Edits to a minibinder against a bacterial SCP2 domain-containing protein

Target sequence: MAKKEDILEALADYKVQCNENKRLRRMQRDWSRLLHFVAEDTGDIFTMEVVKGEIVSYQAGAGGTPDVIVTATSEDLCDMFWGDLNPSQKYLAGQIKVKASQEDVVRLDAITMIIWPDV

Starting binder sequence: DDEDEDEDEFFEAIERLFRILLRILRAREAAHDEDDDEDENGEDVEKIFKIYRDLLEALRKYRRYLRKRRR

Co-folded model of the target and the binder:
Amino acid sequence: MAKKEDILEALADYKVQCNENKRLRRMQRDWSRLLHFVAEDTGDIFTMEVVKGEIVSYQAGAGGTPDVIVTATSEDLCDMFWGDLNPSQKYLAGQIKVKASQEDVVRLDAITMIIWPDV
Amino acid sequence: DDEDEDEDEFFEAIERLFRILLRILRAREAAHDEDDDEDENGEDVEKIFKIYRDLLEALRKYRRYLRKRRR
Repeated sequence: MAKKEDILEALADYKVQCNENKRLRRMQRDWSRLLHFVAEDTGDIFTMEVVKGEIVSYQAGAGGTPDVIVTATSEDLCDMFWGDLNPSQKYLAGQIKVKASQEDVVRLDAITMIIWPDV
Repeated sequence: DDEDEDEDEFFEAIERLFRILLRILRAREAAHDEDDDEDENGEDVEKIFKIYRDLLEALRKYRRYLRKRRR
């Protein structure tokens, strides 16, 4: 079980990794979304805003109306944001749940493939 | 004459695959109401996603091979 502060720390690194990757930002430049990440074991919710491929903010709490909802255990969310797990395997196994369009699922998958191609 | 070429090729391949997949998904959405009694659905999109994932995994294995060779 990961604490809220642990996930916020991982999100800080995730934001840097995504935003400094010029190739990812270019690929996602036509993609703007508000995302919720829900820790199903703790009930914590984290909000992330992406504008034209850039993560412009993140925060604890449920902000706005999400376009994308990702639900996982707090530990899996934390590991995902640190690049310590490949979320696609858990998604296919039903352990990470995504409520989004198919395009948005593909765009989420691309993030991990670009910034952590070895995971 | 550096390993940057191999990394560029890897990421360019990912970008091409990504753009192809998005184009397919968008085209299916646009054509949805012309041919909606046939397939559509989640099954065809799921197949396309699995092919996409398989190609990505092959590219990741190839990248690991290239990195290992440089050592």

All structures and binding effects described here are predicted by computation, and none has been measured in the laboratory.

The first design, L22W+V45F+R53Q+R67Q, scores far above the starting binder and becomes the current lead. On helix 1, W22 extends the leucine's contact with target E103 to M27, Q28, V106 and R107. On helix 2, V45 meets only target Q102, whereas F45 also reaches Y91, V105 and V106. Q53 replaces a salt bridge to target D109 with a hydrogen bond, and Q67 gives up one to target D118. Added hydrophobic packing may outweigh the lost charge pairs, but this design cannot apportion credit among the edits.

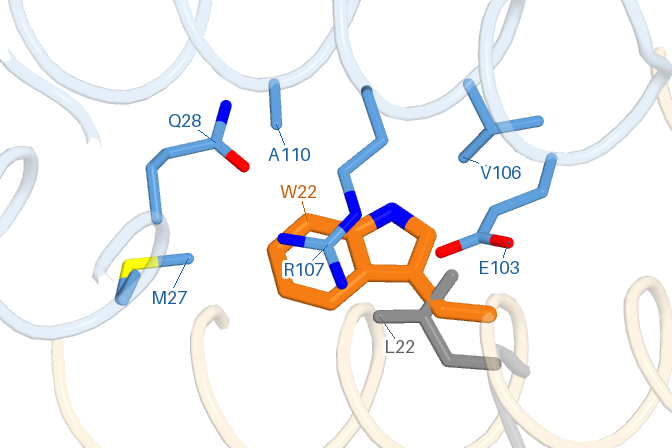
L22W beside target M27, Q28, E103, V106, R107 and A110, with the old side chain gray, the new one orange and target residues blue. In every panel, a dashed line is a polar contact in that particular model; some don't hold up in repeat predictions, and the text doesn't count them.

E29I is predicted to be highly damaging. Binder E29, on helix 1, rests against target S101 and hydrogen-bonds to the backbone of Q102. Isoleucine has no polar group to make that bond and finds no stable contact. Nearby binder W22 and L25 also lose some packing, suggesting that the glutamate helps seat this end of the helix.

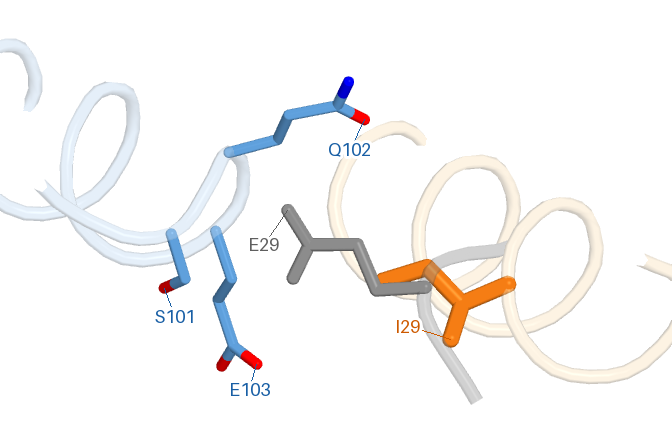
E29I with target S101, Q102 and E103.

E15Q underperforms the current lead by a wide margin in silico. Binder E15, on helix 1, forms a salt bridge with target R26 and lies against M27; with glutamine, no reliable binding arrangement is predicted. The two side chains are nearly the same size, so the negative charge is probably what matters.

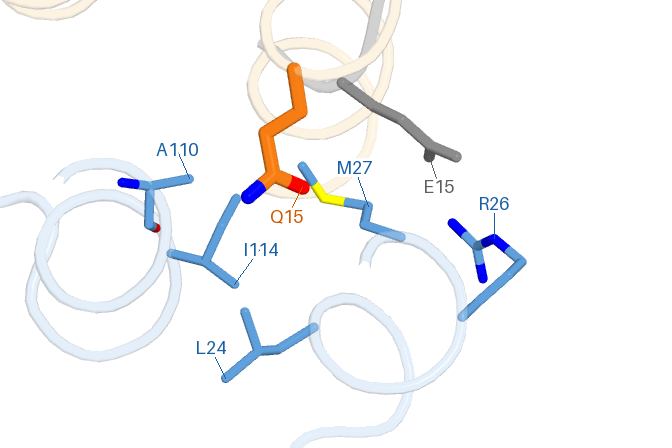
E15Q overlaid on the earlier design's pose, near target L24, R26, M27, A110 and I114.

With F10R, the binder scores far below the current lead. The helix 1 phenylalanine covers target M113 and P117, a nonpolar surface with little to offer a charged group, and arginine makes no lasting contact. Binder F11 also loses target P117, and new interactions from binder R19 to target M27 and D30 evidently do not compensate.

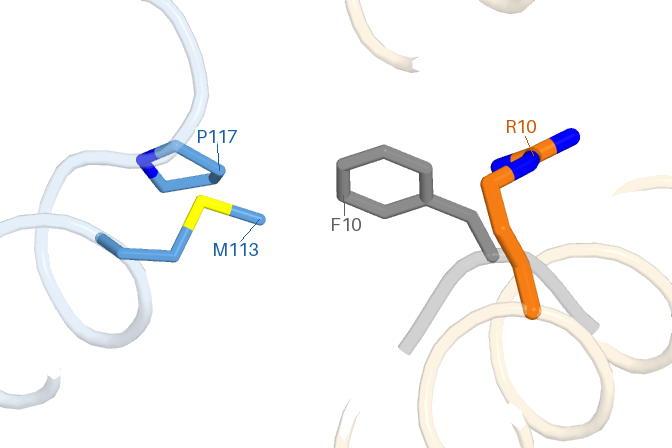
F10R with target M113 and P117.

The combination F11W+I14W+N41Q+L56A is predicted to be damaging. W11 keeps the phenylalanine's contacts with target R23, I114 and P117, while W14 spreads from target M113 onto M27, A110 and I114. On helix 2, however, Q41 loses the asparagine's hydrogen bond to target Q102, and A56 no longer reaches M113. Binder F18 and W22 shed contacts too. Crowding by the tryptophans or the losses on helix 2 could each be responsible.

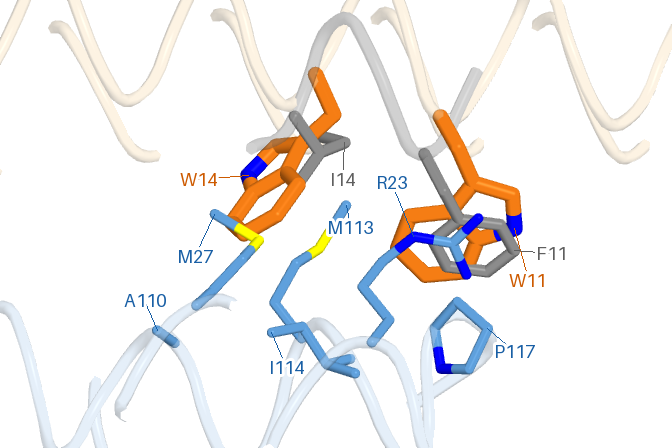
F11W and I14W with target R23, M27, A110, M113, I114 and P117.

W22F is predicted to be tolerated, scoring about level with the current lead, and is not retained. The smaller ring still meets target M27, E103, V106 and R107 and loses only Q28. The extra reach of tryptophan therefore seems to add little.

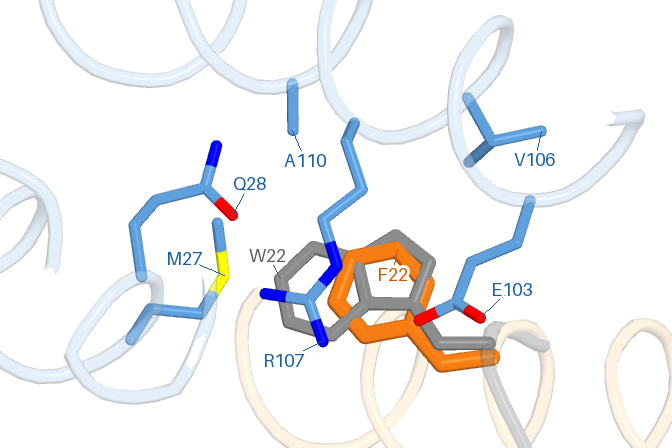
W22F with target M27, Q28, E103, V106, R107 and A110.

In silico, F49R underperforms severely. Binder F49, on helix 2, nestles against target S88, Y91 and L92, whereas arginine has no persistent partner. The binder shifts on the target, and its F10, F11 and I14 lose contacts around target M113 and P117. The hydrophobic ring appears to help position the whole binder.

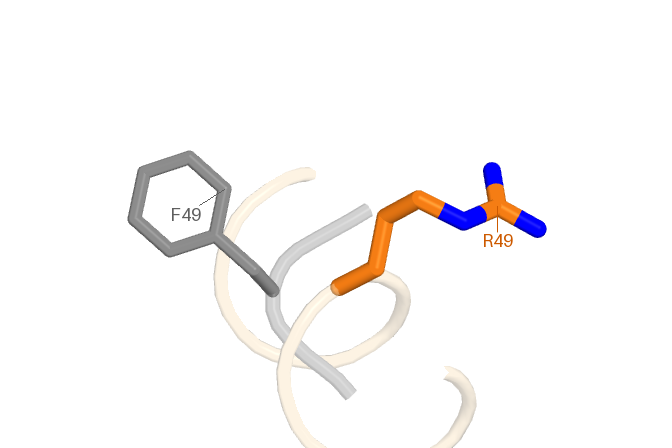
F49R with the old binder overlaid on the new pose and no target residue near enough to draw.

F11I+E15D+L25H+E29L scores far below the current lead. No dependable complex is predicted, so the new side chains have no interpretable contacts. The edits remove the ring lying on target R23, I114 and P117, shorten the acid paired with target R26, put a polar residue against target Q102, E103 and V106, and delete the hydrogen bond to the Q102 backbone. Binder positions 15 and 29 are already sensitive to single edits, but no one cause can be identified here.

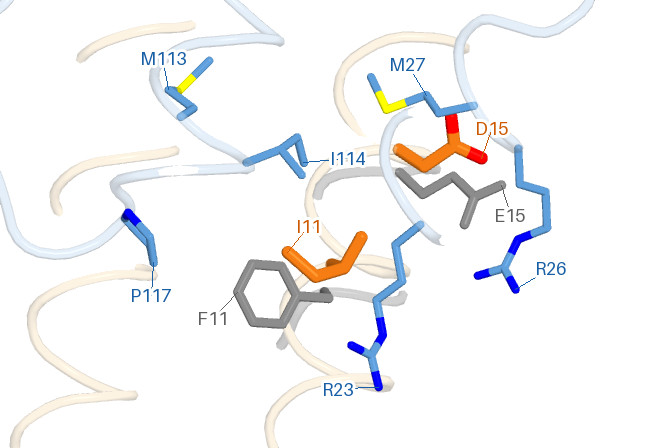
F11I and E15D with target R23, R26, M27, M113, I114 and P117.

For I14V+E15K+F18L+F49Q, the predicted damage is large. The model cannot place this binder with confidence. K15 would set a positive charge opposite target R26, and Q49 removes the ring from target Y91 and L92. V14 and L18 shrink side chains that meet target M113 and, for F18, also M27, V106 and A110. Given the earlier single edits, the changes at binder 15 and 49 are plausible causes, leaving the other two unresolved.

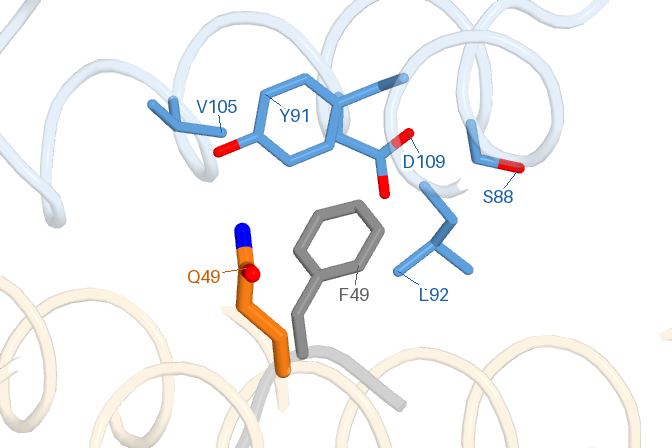
F49Q overlaid on the earlier design's pose, near target S88, Y91, L92, V105 and D109.

W22L outperforms the current lead in silico and replaces it, with V45F+R53Q+R67Q carried forward. The restored leucine touches only target E103 and V106, giving up M27, Q28 and R107. Binder F18 trades target M113 for R107, and binder F49 gains target V105, although binder N41 loses its hydrogen bond to target Q102. A compact side chain may let the neighbouring rings settle better than either aromatic residue at position 22 does. The first design's gain thus appears to come from its other three edits.

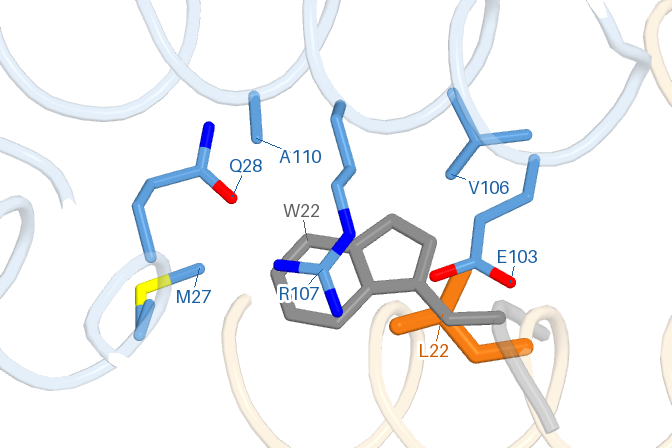
W22L with target M27, Q28, E103, V106, R107 and A110.

F10D+E46M+Q53I+L56A is predicted to be strongly damaging. On helix 2, M46 sits against target Y91 and L92, where the glutamate only grazed L92. However, D10 abandons target M113 and P117, I53 loses the hydrogen bond to target D109, and A56 scarcely reaches target M113. As with F10R, a charged residue replaces the ring on a nonpolar patch, which may account for part of the decline.

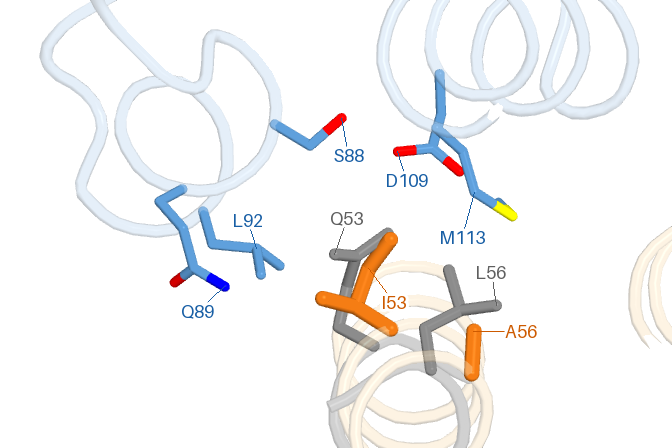
Q53I and L56A with target S88, Q89, L92, D109 and M113.

D37S scores neither clearly above nor below the current lead, which stays in place. Neither aspartate nor serine at this binder loop position engages the target consistently, which fits the neutral result. Binder F45 picks up target Y91 without evident benefit.

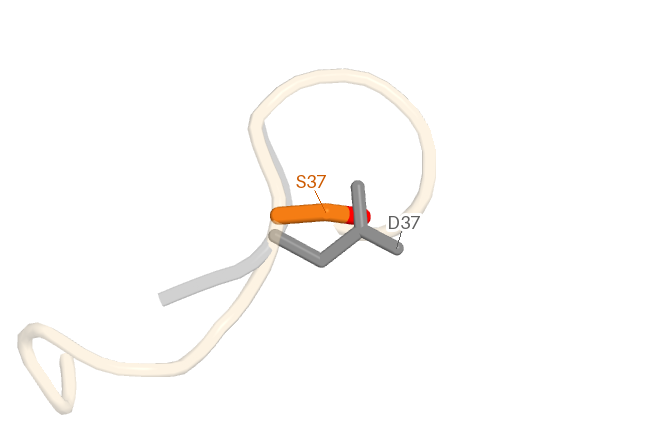
D37S, with no target residue close enough to be shown.

The design F11E+E15Y+L25Y+R26Y underperforms greatly in silico. It yields no trustworthy docked structure. E11 brings a charge to the site on target I114 and P117, and Y15 forfeits salt bridges to target R23 and R26. Y25 adds bulk beside target Q102, while Y26 removes salt bridges to target D30 and E103. The lost charge at binder 15 might suffice, although these effects cannot be separated.

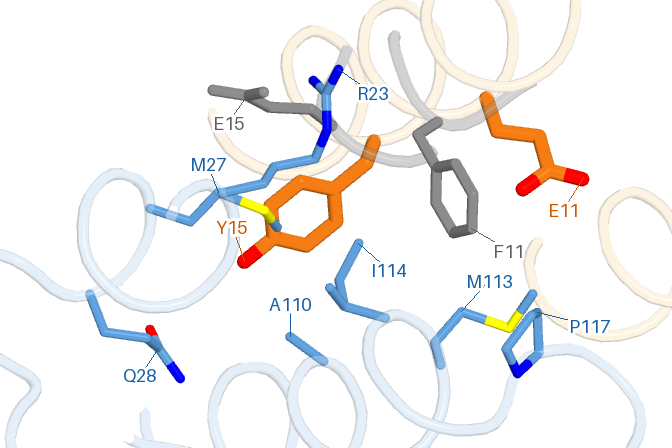
E15Y and F11E overlaid on the earlier design's pose, near target R23, M27, Q28, A110, M113, I114 and P117.

E12D+I14V+R26E+D33A is predicted to be tolerated, with no clear gain, and is not adopted. D12 forms a salt bridge with target R23, which the glutamate only brushed, and V14 keeps target M113 but loses I114. Reversing the charge at binder 26 removes salt bridges to target D30 and E103, but also a likely repulsion from target R107. Loop position 33 stays free of the target. Gains and losses may cancel, but binder R26 appears dispensable in this combination.

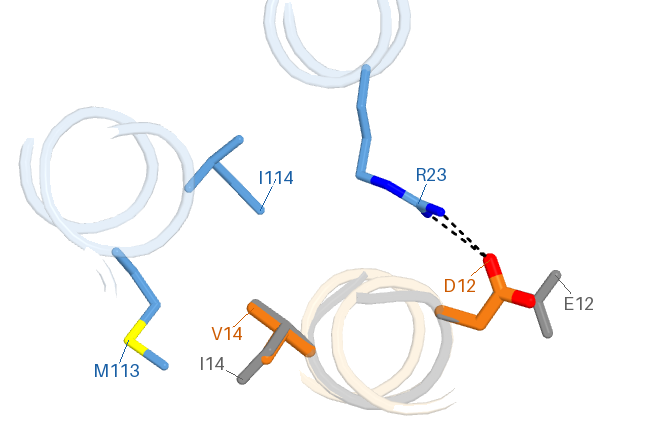
I14V and E12D with target R23, M113 and I114.

F11Y performs on a par with the current lead in silico and is not kept. Tyrosine preserves the contacts with target R23, I114 and P117. The shared ring probably does the work, with the hydroxyl accommodated at no obvious cost or benefit.

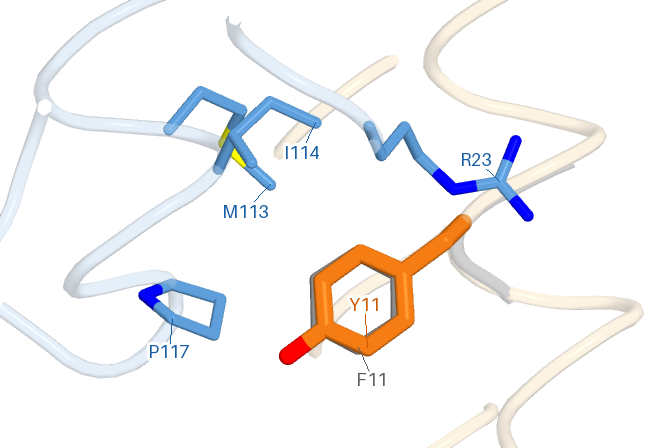
F11Y with target R23, M113, I114 and P117.

F45E scores far below the current lead. Binder F45 spans target Q102, V105 and V106, while glutamate retains only Q102. Binder R28 also loses its hydrogen bond to target Q102, and binder E15 its salt bridge to target R23. A carboxylate is presumably a poor substitute for a ring beside two valines.

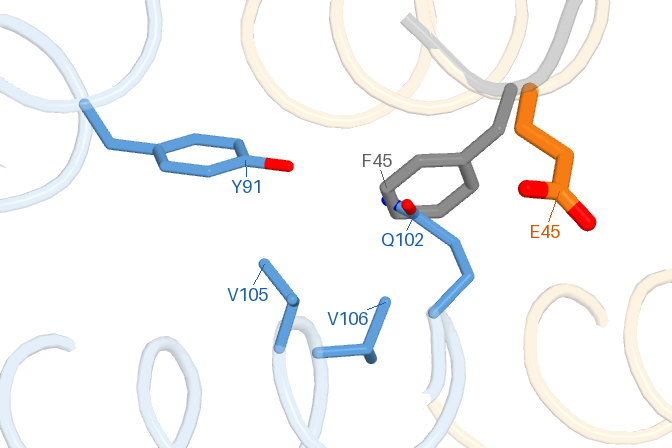
F45E with target Y91, Q102, V105 and V106.

F49A+Q53H+R60K+R71Q is predicted to be very damaging. No credible binding mode emerges. Alanine strips away a ring that contacts target S88, Y91, L92, V105, V106 and D109. H53 alters the hydrogen-bond partner of target D109, and K60 replaces an arginine that lies on target M113 and bonds to the P117 backbone. Binder R71, in the terminal loop, has no stable contact to lose. Removal of F49 is a likely contributor, although it is not isolated here.

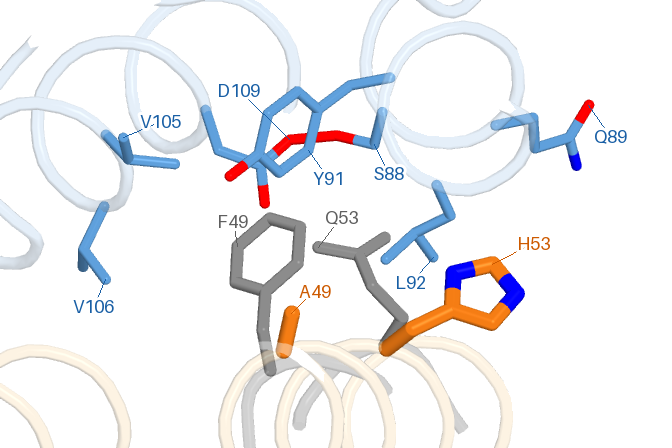
F49A and Q53H with target S88, Q89, Y91, L92, V105, V106 and D109.

The best design overall is the starting binder with V45F+R53Q+R67Q. It scores far above the start, and its interface is predicted with confidence.

Final binder sequence: DDEDEDEDEFFEAIERLFRILLRILRAREAAHDEDDDEDENGEDFEKIFKIYQDLLEALRKYRRYLQKRRR

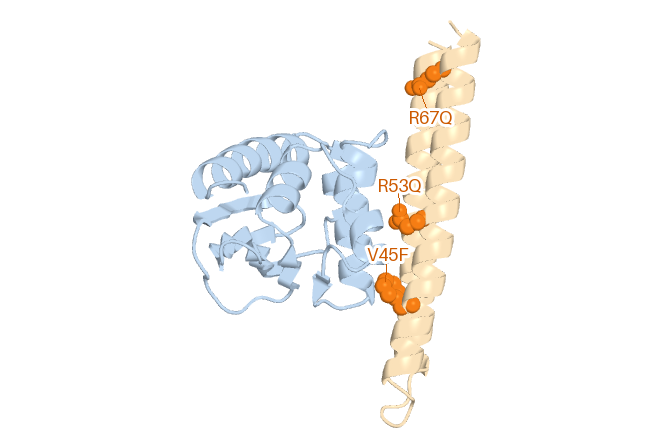
The final complex, with the target pale blue, the binder pale orange and side chains that differ from the start as orange spheres.

Against this target, the predictions favor hydrophobic side chains on two patches. Binder F45 and F49 cover the surface around target Y91, L92, V105 and V106, while binder F10 and an aromatic residue at 11, phenylalanine or tyrosine, cover target M113, I114 and P117. Binder I14, F18 and L56 add packing, although none is tested alone. At binder 22, leucine is preferred to a larger ring.

Among polar residues, the predictions favor glutamate at binder 15, facing target R23 and R26. Glutamate is also preferred to isoleucine at binder 29, near target Q102, although its contact is not seen in the final model. Glutamine serves at binder 53, opposite target D109, and the starting salt bridges from binder 53 and 67 appear unnecessary. The main changes to avoid are placing charges at binder 10, 45 or 49 and removing the negative charge at 15.